User: The target is a bacterial DUF2442 domain-containing protein: MVYFVVRTEITNISNHGVWLLSNDRELFLSYDDFPWFRDAPVGKILKVEEPTPDHFYWPDLDVDIGIETIEHPERFPLKFK

The starting antibody Fv is: VH: EVQLQQSGAELVRPGALVKLSCKASGFTISDYNIHWVKQRPEQGLELIGWIYLQFGLLIYDPKFQDKASITADTSSNTAYLQLSSLTSEDTAVYYCARRYHGKGLYWGQGTTLTVSS VL: DIKMTQSPSSMSASLGESVTITCKASRDIYAELSWYQQKPWKSPKTLIYYATNLEDGVPSRFSGSGSGQDYSLTISSLESDDTATYYCLQQDFYSMTFGSGTKLELK

Backbone model:
């Protein structure tokens, strides 16, 4: 029997953005595309869940985004005020 | 208790401007993503847009970007939807809604807007 | 752009029966789907979130299923209080698309 471990975690926080590991896949969330991370406390950034496959939730920020948004942020334009 | 209390029904003339309000209680409005949704009879539910004031985020559905203006005021704990250049197509019930821990939406009671000559 | 195709648009059923309402997405939505009940003159009420999770206070005769593009709401042992319009909603932080609704009437 093969034991499967599903891993979802923040692996790096830099001055350019946040790195997310999901199912052996490294995803990058830049501060330009995901501005709520830029000034968020590191503890809130690190607390990420994957309630369903490829759907991510940050409970302390109340932000949920799907993998398509992370990989193709140009398809989901934001209008900042 | 989390509550969204919306302003009362509006009867307005074509070409006018209206500002609908959504007052939050039981939570600080700037800490949550607040959505505005339009519902017409037989047309279903349509997103207008949303505001997340804490992060300075504001999104409009393209259909509404020239019709709607969404704002919020932390001092009154109230979100607003302003609709301009009103026509009969704007006759609808308008809901504000808050995200509920990423699970979906917690809805206000709705505001009926009637645009009539 | 995500399209949500909800069917049927209306249905009639008898007390005690089971009914199933479906929503099909134009692409994989990764179970980012909720089900809502709306009674006449009332705002929508959440039934199911993340496709299968029952909202607190909702009777267990409501159940959700599905993955990928295909999702269903099943209402078993219908009661008169279930007369309402039902909507699916695809949502994440950036996107929100409602199904067209299903009007359920009891005979």
């Amino acid at each position: 029997m093969v034991y499967f471990v599903v891993r979802t975690e923040i692996t790096n926080i830099s001055n350019h953005g946040v790195w997310l590991l999901s199912n052996d896949r490294e995803l990058f969330l830049s501060y330009d595309d995901f501005p709520w991370f830029r000034d968020a406390p590191v503890g809130k950034i690190l607390k990420v869940e994957e309630p369903t496959p490829d759907h991510f939730y940050w409970p302390d920020l109340d932000v949920d985004i799907g993998i398509e948004t992370i990989e193709h942020p140009e398809r989901f334009p934001l209008k900042f005020k | 208790e989390v509550q969204l209390q919306q302003s009362g029904a509006e009867l307005v003339r074509p070409g006018a401007l209206v500002k609908l309000s959504c007052k939050a209680s039981g939570f600080t409005i700037s800490d949550y993503n607040i959505h505005w949704v339009k519902q017409r009879p037989e047309q279903g539910l349509e997103l207008i847009g949303w505001i997340y004031l804490q992060f300075g985020l504001l999104i409009y559905d393209p259909k509404f970007q020239d019709k709607a203006s969404i704002t919020a005021d932390t001092s009154s704990n109230t979100a607003y939807l302003q609709l301009s250049s009103l026509t009969s197509e704007d006759t609808a019930v308008y809901y504000c809604a808050r995200r509920y821990h990423g699970k979906g939406l917690y809805w206000g009671q709705g505001t009926t807007l009637t645009v009539s000559s | 752009d995500i399209k949500m195709t909800q069917s049927p648009s209306s249905m009639s059923a008898s007390l005690g029966e089971s009914v199933t309402i479906t929503c099909k997405a134009s692409r994989d939505i990764y179970a980012e789907l909720s089900w809502y009940q709306q009674k006449p003159w009332k705002s929508p009420k959440t039934l199911i979130y993340y496709a299968t999770n029952l909202e607190d206070g909702v009777p267990s005769r409501f159940s959700g299923s599905g993955s990928g593009q295909d999702y269903s709401l099943t209402i078993s042992s219908l009661e008169s209080d279930d007369t309402a319009t039902y909507y699916c909603l695809q949502q994440d932080f950036y996107s929100m698309t409602f199904g067209s609704g299903t009007k359920l009437e009891l005979k």

Where does it sit?

Advisor: It covers a hydrophobic patch around the target's Trp36, Leu61, Phe76 and Leu78, the strands bearing His55 and Asp64, and a helix carrying Glu68. Binder residues are marked HC (heavy chain) or LC (light chain) and numbered sequentially along each; unmarked residues are the target's. Every structure here is modelled, and every effect comes from comparing predicted interfaces, with nothing measured.

User: What happens with leucine in place of HC Ile51, proline in place of HC Phe55 and tryptophan in place of HC Arg99?

Advisor: This design underperforms the start in silico, and no reliable placement emerges. Originally, HC Phe55 rests against Trp36 and Leu61, HC Arg99 forms a salt bridge with Asp64, and HC Ile51 makes no consistent contact. Losing the ring or the charge could matter, but their effects cannot be separated.

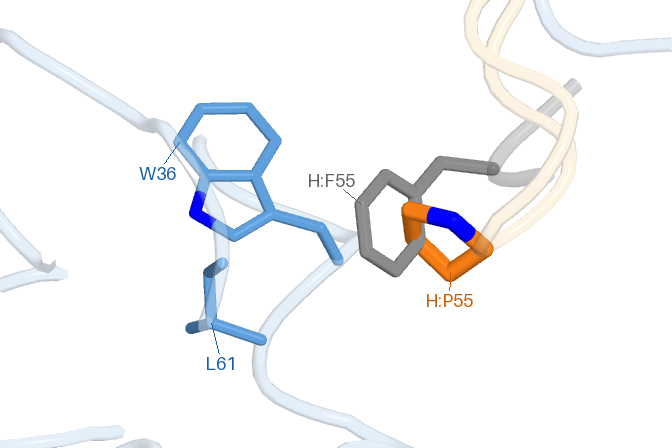
Proline in place of HC Phe55 near Trp36 and Leu61, with the old side chain gray, the new one orange and target residues blue. Here and below, any dashes link polar atoms that lie close in one sampled model; some don't hold up in repeat predictions, and the text doesn't count them.

User: What about histidine in place of LC Tyr30?

Advisor: It is predicted to bind far more tightly and becomes the current lead. Histidine keeps the backbone hydrogen bond to Thr52 and the contacts with Asp54 and Ile67, and adds a hydrogen bond to Glu68. Reaching that acid plausibly helps, even though LC Arg27 loses its salt bridge to it.

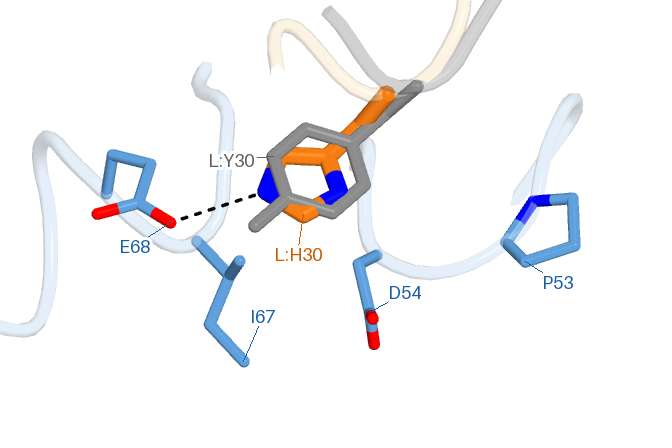
Histidine in place of LC Tyr30, with Asp54, Ile67 and Glu68.

User: And arginine in place of LC Glu32?

Advisor: That comes out behind the current lead in the prediction. Glutamate touches and hydrogen-bonds to His55; arginine keeps only the touch and gains a salt bridge with Glu68. However, LC Asp92 now lies near Glu68 too, and repulsion between those acids may offset the gain.

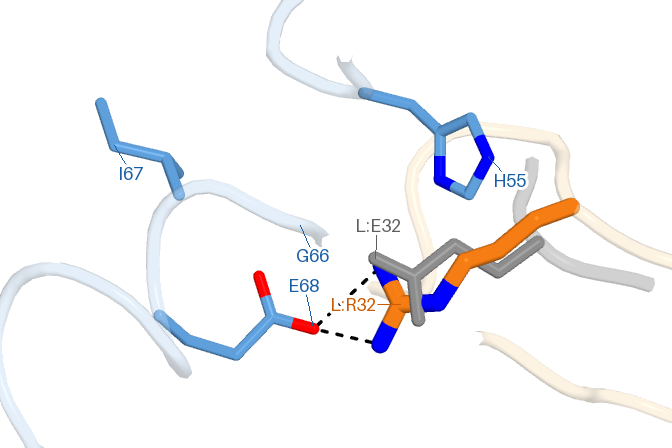
Arginine in place of LC Glu32, with His55 and Glu68.

User: How does tyrosine in place of HC His101 fare?

Advisor: It is a poorer predicted binder. The backbone hydrogen bond to Tyr57 remains, another forms to Asp62, and the new ring leans on Tyr57. Meanwhile LC Tyr94 loses Leu78, so the local gains may come at a cost elsewhere.

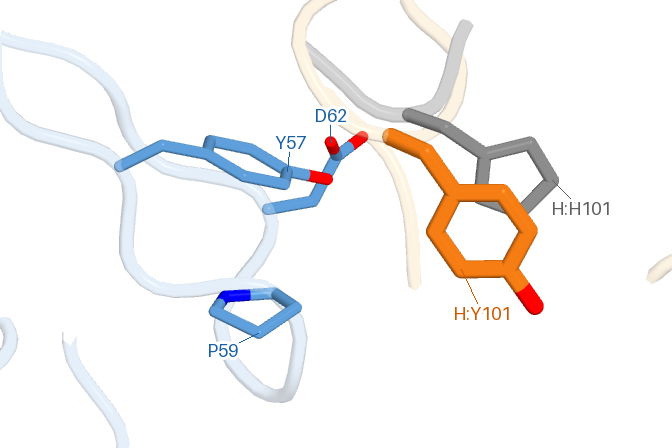
Tyrosine in place of HC His101, with Tyr57, Pro59 and Asp62.

User: Suppose we have methionine in place of HC Tyr52, glycine in place of HC Arg99 and alanine in place of LC Tyr50?

Advisor: The design falls far behind in the prediction, with no dependable binding geometry. The changes remove the side chains that hydrogen-bond to the Leu61 backbone, pair with Asp64, and cover Pro51, Thr52 and His55, respectively. Losing all three is probably too much, though none can be singled out.

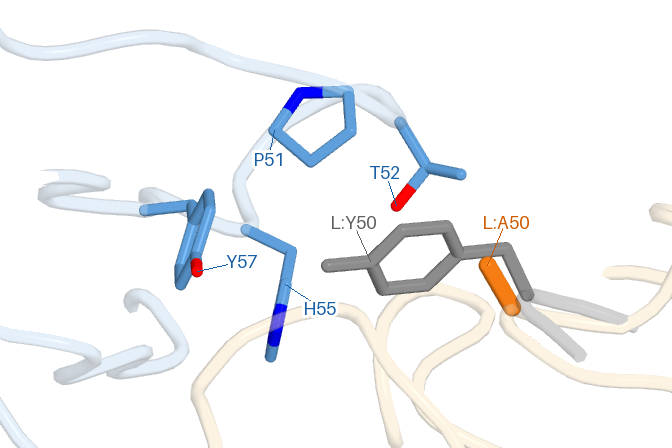
Alanine in place of LC Tyr50, laid onto the earlier design's pose, with Pro51, Thr52 and His55.

User: What does lysine in place of HC Ile59 do?

Advisor: It underperforms in silico. Isoleucine sits against Leu78, whereas lysine only grazes Pro77, and LC Asp92 loses its hold on Ile65 and Gly66. In this setting, lysine seems to give up a hydrophobic contact without forming a firm replacement.

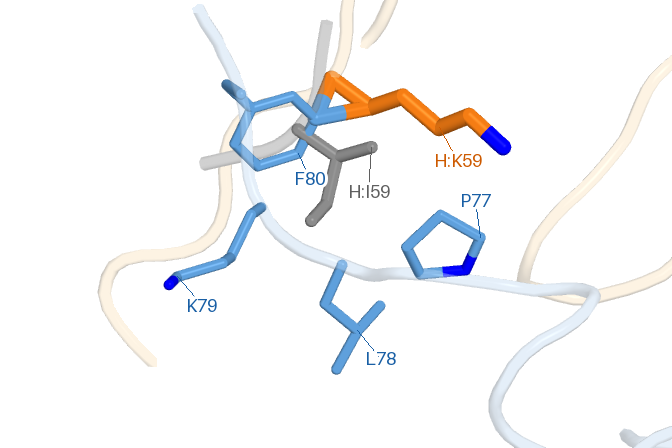
Lysine in place of HC Ile59, with Pro77 and Leu78.

User: And isoleucine in place of LC Glu32?

Advisor: This outperforms the current lead in silico and takes over, keeping LC His30. Isoleucine gives up the hydrogen bond to His55 but nestles against both His55 and Ile65. LC Tyr50 gains a hydrogen bond to Asp64, and HC Arg99 a salt bridge with Asp62. A compact nonpolar side chain apparently suits this spot better than either charged residue.

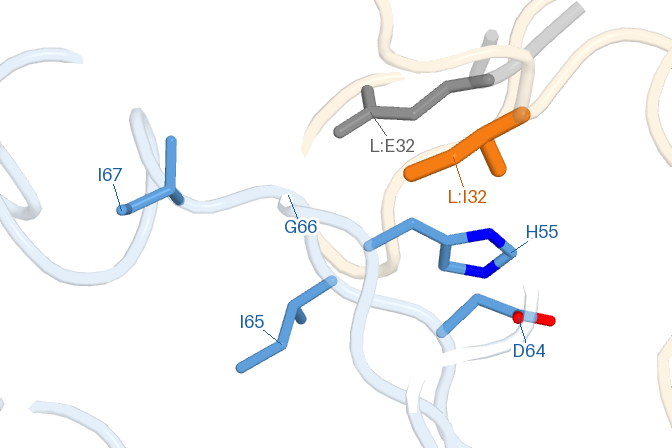
Isoleucine in place of LC Glu32, with His55, Asp64 and Ile65.

User: On that background, what about tyrosine in place of HC His101?

Advisor: It is predicted to bind more weakly. Histidine here only brushes Tyr57, Pro59 and Asp62, while tyrosine contacts Tyr57 and makes backbone hydrogen bonds to it and Asp62. But HC Gly102 loses its bond to Tyr57 and HC Arg99 its bridge to Asp62, suggesting that the larger ring disturbs its neighbors.

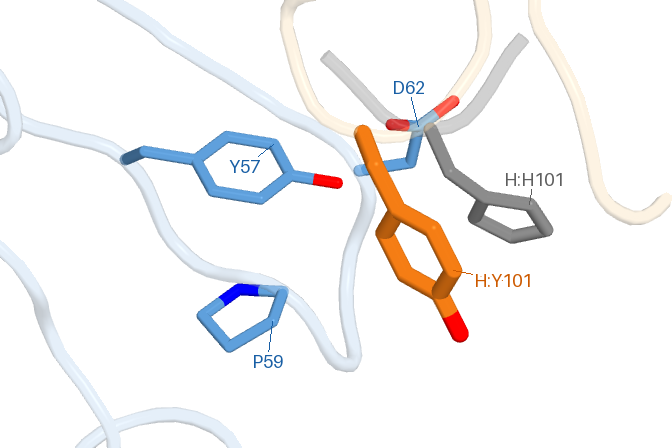
Tyrosine in place of HC His101 on the LC Ile32 background, with Tyr57, Pro59 and Asp62.

User: What comes of leucine in place of LC Ala31?

Advisor: The result is a poorer predicted binder. Both residues touch only Thr52, so the added bulk finds no new partner. LC His30 loses Ile67, LC Tyr50 loses His55 and HC Arg99 loses its Asp62 bridge, perhaps because leucine nudges the binder out of position.

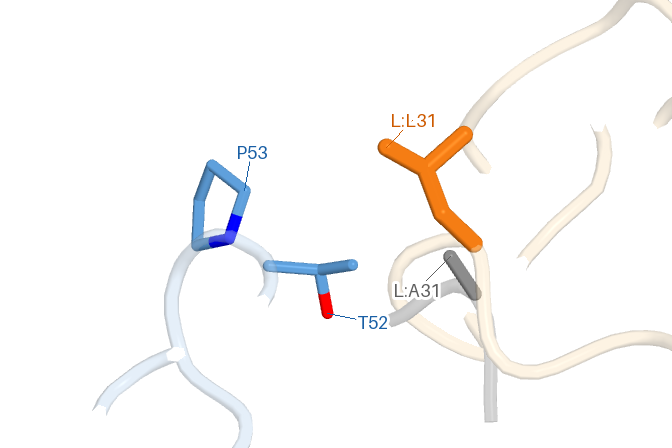
Leucine in place of LC Ala31, with Thr52 and Pro53.

User: How about phenylalanine in place of LC Tyr50?

Advisor: The prediction puts it behind. The ring still meets Pro51, His55 and Asp64, but without the hydroxyl the hydrogen bond to Asp64 disappears. That is the likeliest cause, although LC His30 also loses Ile67.

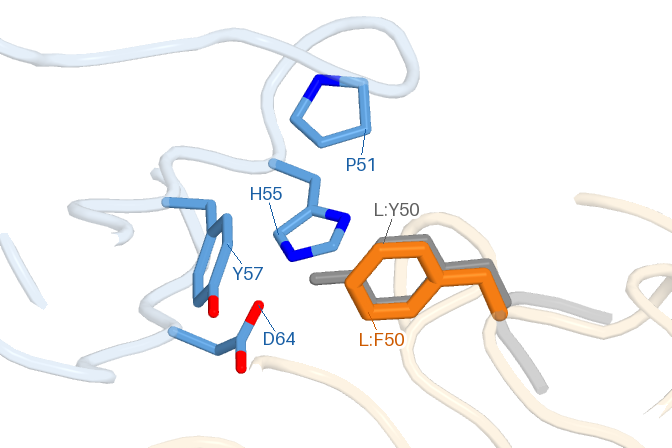
Phenylalanine in place of LC Tyr50, with Pro51, His55 and Asp64.

User: And glutamine in place of HC Phe55?

Advisor: Weaker binding is predicted. Phenylalanine spans Trp36 and Leu61, while glutamine reaches only Trp36. A flexible polar side chain is probably a worse match for these two hydrophobic residues.

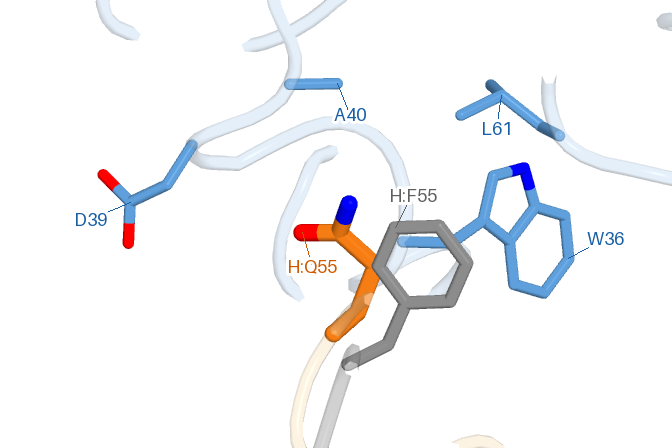
Glutamine in place of HC Phe55, with Trp36 and Leu61.

User: What if we combine phenylalanine in place of HC His101, phenylalanine in place of LC Tyr94 and threonine in place of LC Ser95?

Advisor: Together they underperform in silico. LC Phe94 drops tyrosine's hydrogen bond to the Asp33 backbone but adds Ile65 and Phe76 contacts, and LC Thr95 touches Phe76 as serine does. HC Phe101 gains a backbone bond to Tyr57, while HC Gly102 loses its own and HC Arg99 loses its Asp62 bridge. This echoes HC Tyr101, but no single change can be blamed.

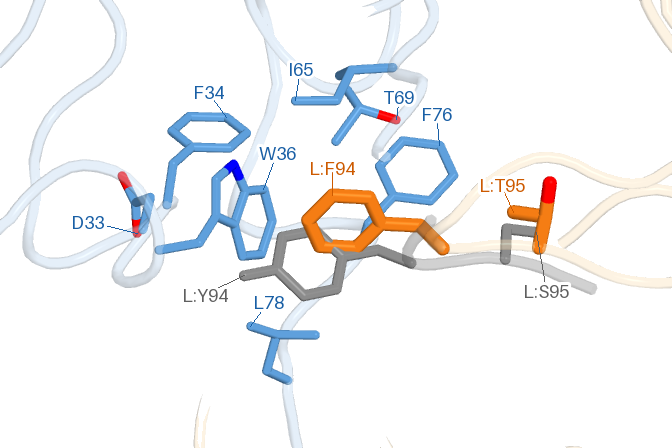
Phenylalanine in place of LC Tyr94 and threonine in place of LC Ser95, with Asp33, Trp36, Ile65 and Phe76.

User: What about glutamate in place of LC Tyr94?

Advisor: It comes out about level in the prediction, so the current lead stays. Glutamate keeps only Leu78, losing Phe34, Trp36, Thr69 and the bond to Asp33. New contacts may compensate: HC Tyr52 reaches Trp36, and HC Gln54 hydrogen-bonds to Lys44.

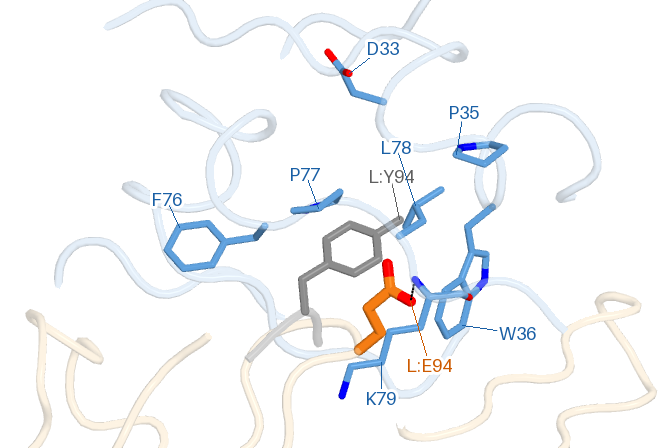
Glutamate in place of LC Tyr94, with Asp33, Trp36 and Leu78.

User: And lysine in place of HC Ile59, tyrosine in place of LC His30 and leucine in place of LC Tyr94?

Advisor: This is a better predicted binder and becomes the current lead, with all three changes carried forward. HC Lys59 leaves Leu78 but now hydrogen-bonds to the Pro77 backbone, while HC Trp50 picks up Leu78. The restored LC Tyr30 keeps histidine's contacts and adds His55, Gly66 and Glu68. LC Leu94 retains Trp36, Thr69 and Leu78, losing Phe34 and Asp33. No one change earns the credit, and the earlier results at HC 59 and LC 30 suggest that context matters.

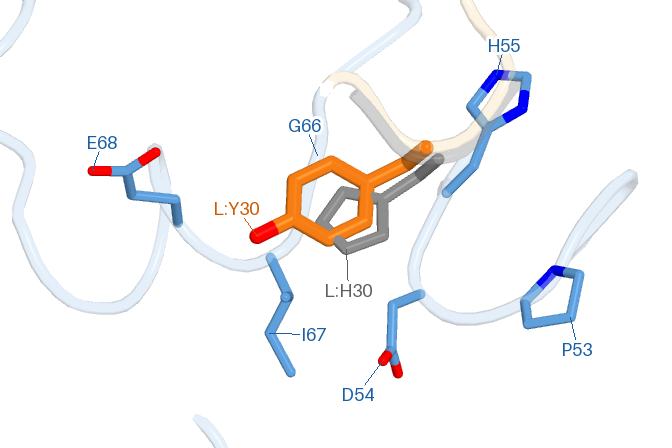
Tyrosine in place of LC His30, with Asp54, His55, Gly66, Ile67 and Glu68.

User: What does glycine in place of HC Tyr52 do?

Advisor: It comes out behind in the prediction. Tyrosine hydrogen-bonds to the Leu61 backbone, whereas glycine makes no lasting contact. HC Trp50 also loses Leu78 and HC Lys59 its bond to Pro77, so the tyrosine may help position the whole loop.

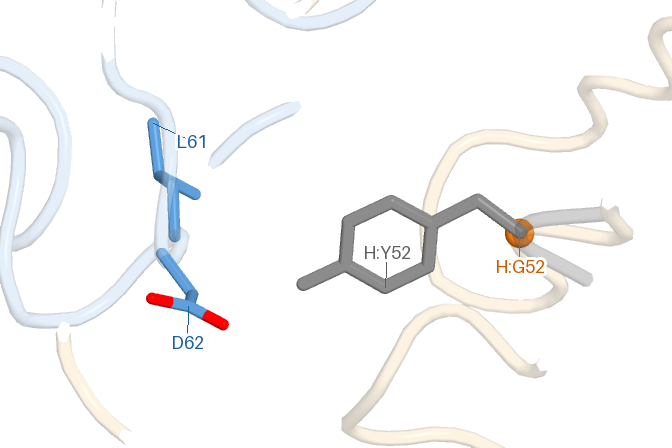
Glycine in place of HC Tyr52, with Leu61 and Asp62.

User: Which design is best overall?

Advisor: The one carrying HC Lys59, LC Ile32 and LC Leu94, with LC Tyr30 as it began. It is predicted to bind far more tightly than the start, with a confidently modelled interface.

Its sequence is: VH: EVQLQQSGAELVRPGALVKLSCKASGFTISDYNIHWVKQRPEQGLELIGWIYLQFGLLKYDPKFQDKASITADTSSNTAYLQLSSLTSEDTAVYYCARRYHGKGLYWGQGTTLTVSS VL: DIKMTQSPSSMSASLGESVTITCKASRDIYAILSWYQQKPWKSPKTLIYYATNLEDGVPSRFSGSGSGQDYSLTISSLESDDTATYYCLQQDFLSMTFGSGTKLELK

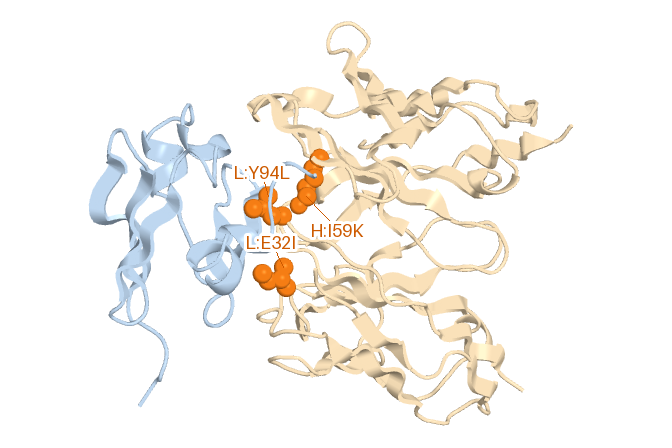
The whole final complex, with the target pale blue, the binder pale orange and side chains that differ from the start as orange spheres.

User: So what does this target want from a binder?

Advisor: The predictions favor hydrophobic cover for Trp36, Leu61 and Leu78, supplied by HC Phe55, HC Trp50, LC Phe93 and LC Leu94, and a compact nonpolar residue at LC 32 against His55 and Ile65. They favor tyrosines at HC 52 and LC 50, hydrogen-bonding to the Leu61 backbone and Asp64. HC Arg99 pairs with Asp62 and Asp64, though it is never changed alone.

LC 30 suits a ring that reaches Glu68, histidine or tyrosine depending on its surroundings. LC 94 tolerates varied side chains, while lysine at HC 59 succeeds only alongside other changes. The predictions discourage extra bulk at LC 31, larger rings at HC 101, a charge at LC 32 and a polar replacement for HC Phe55.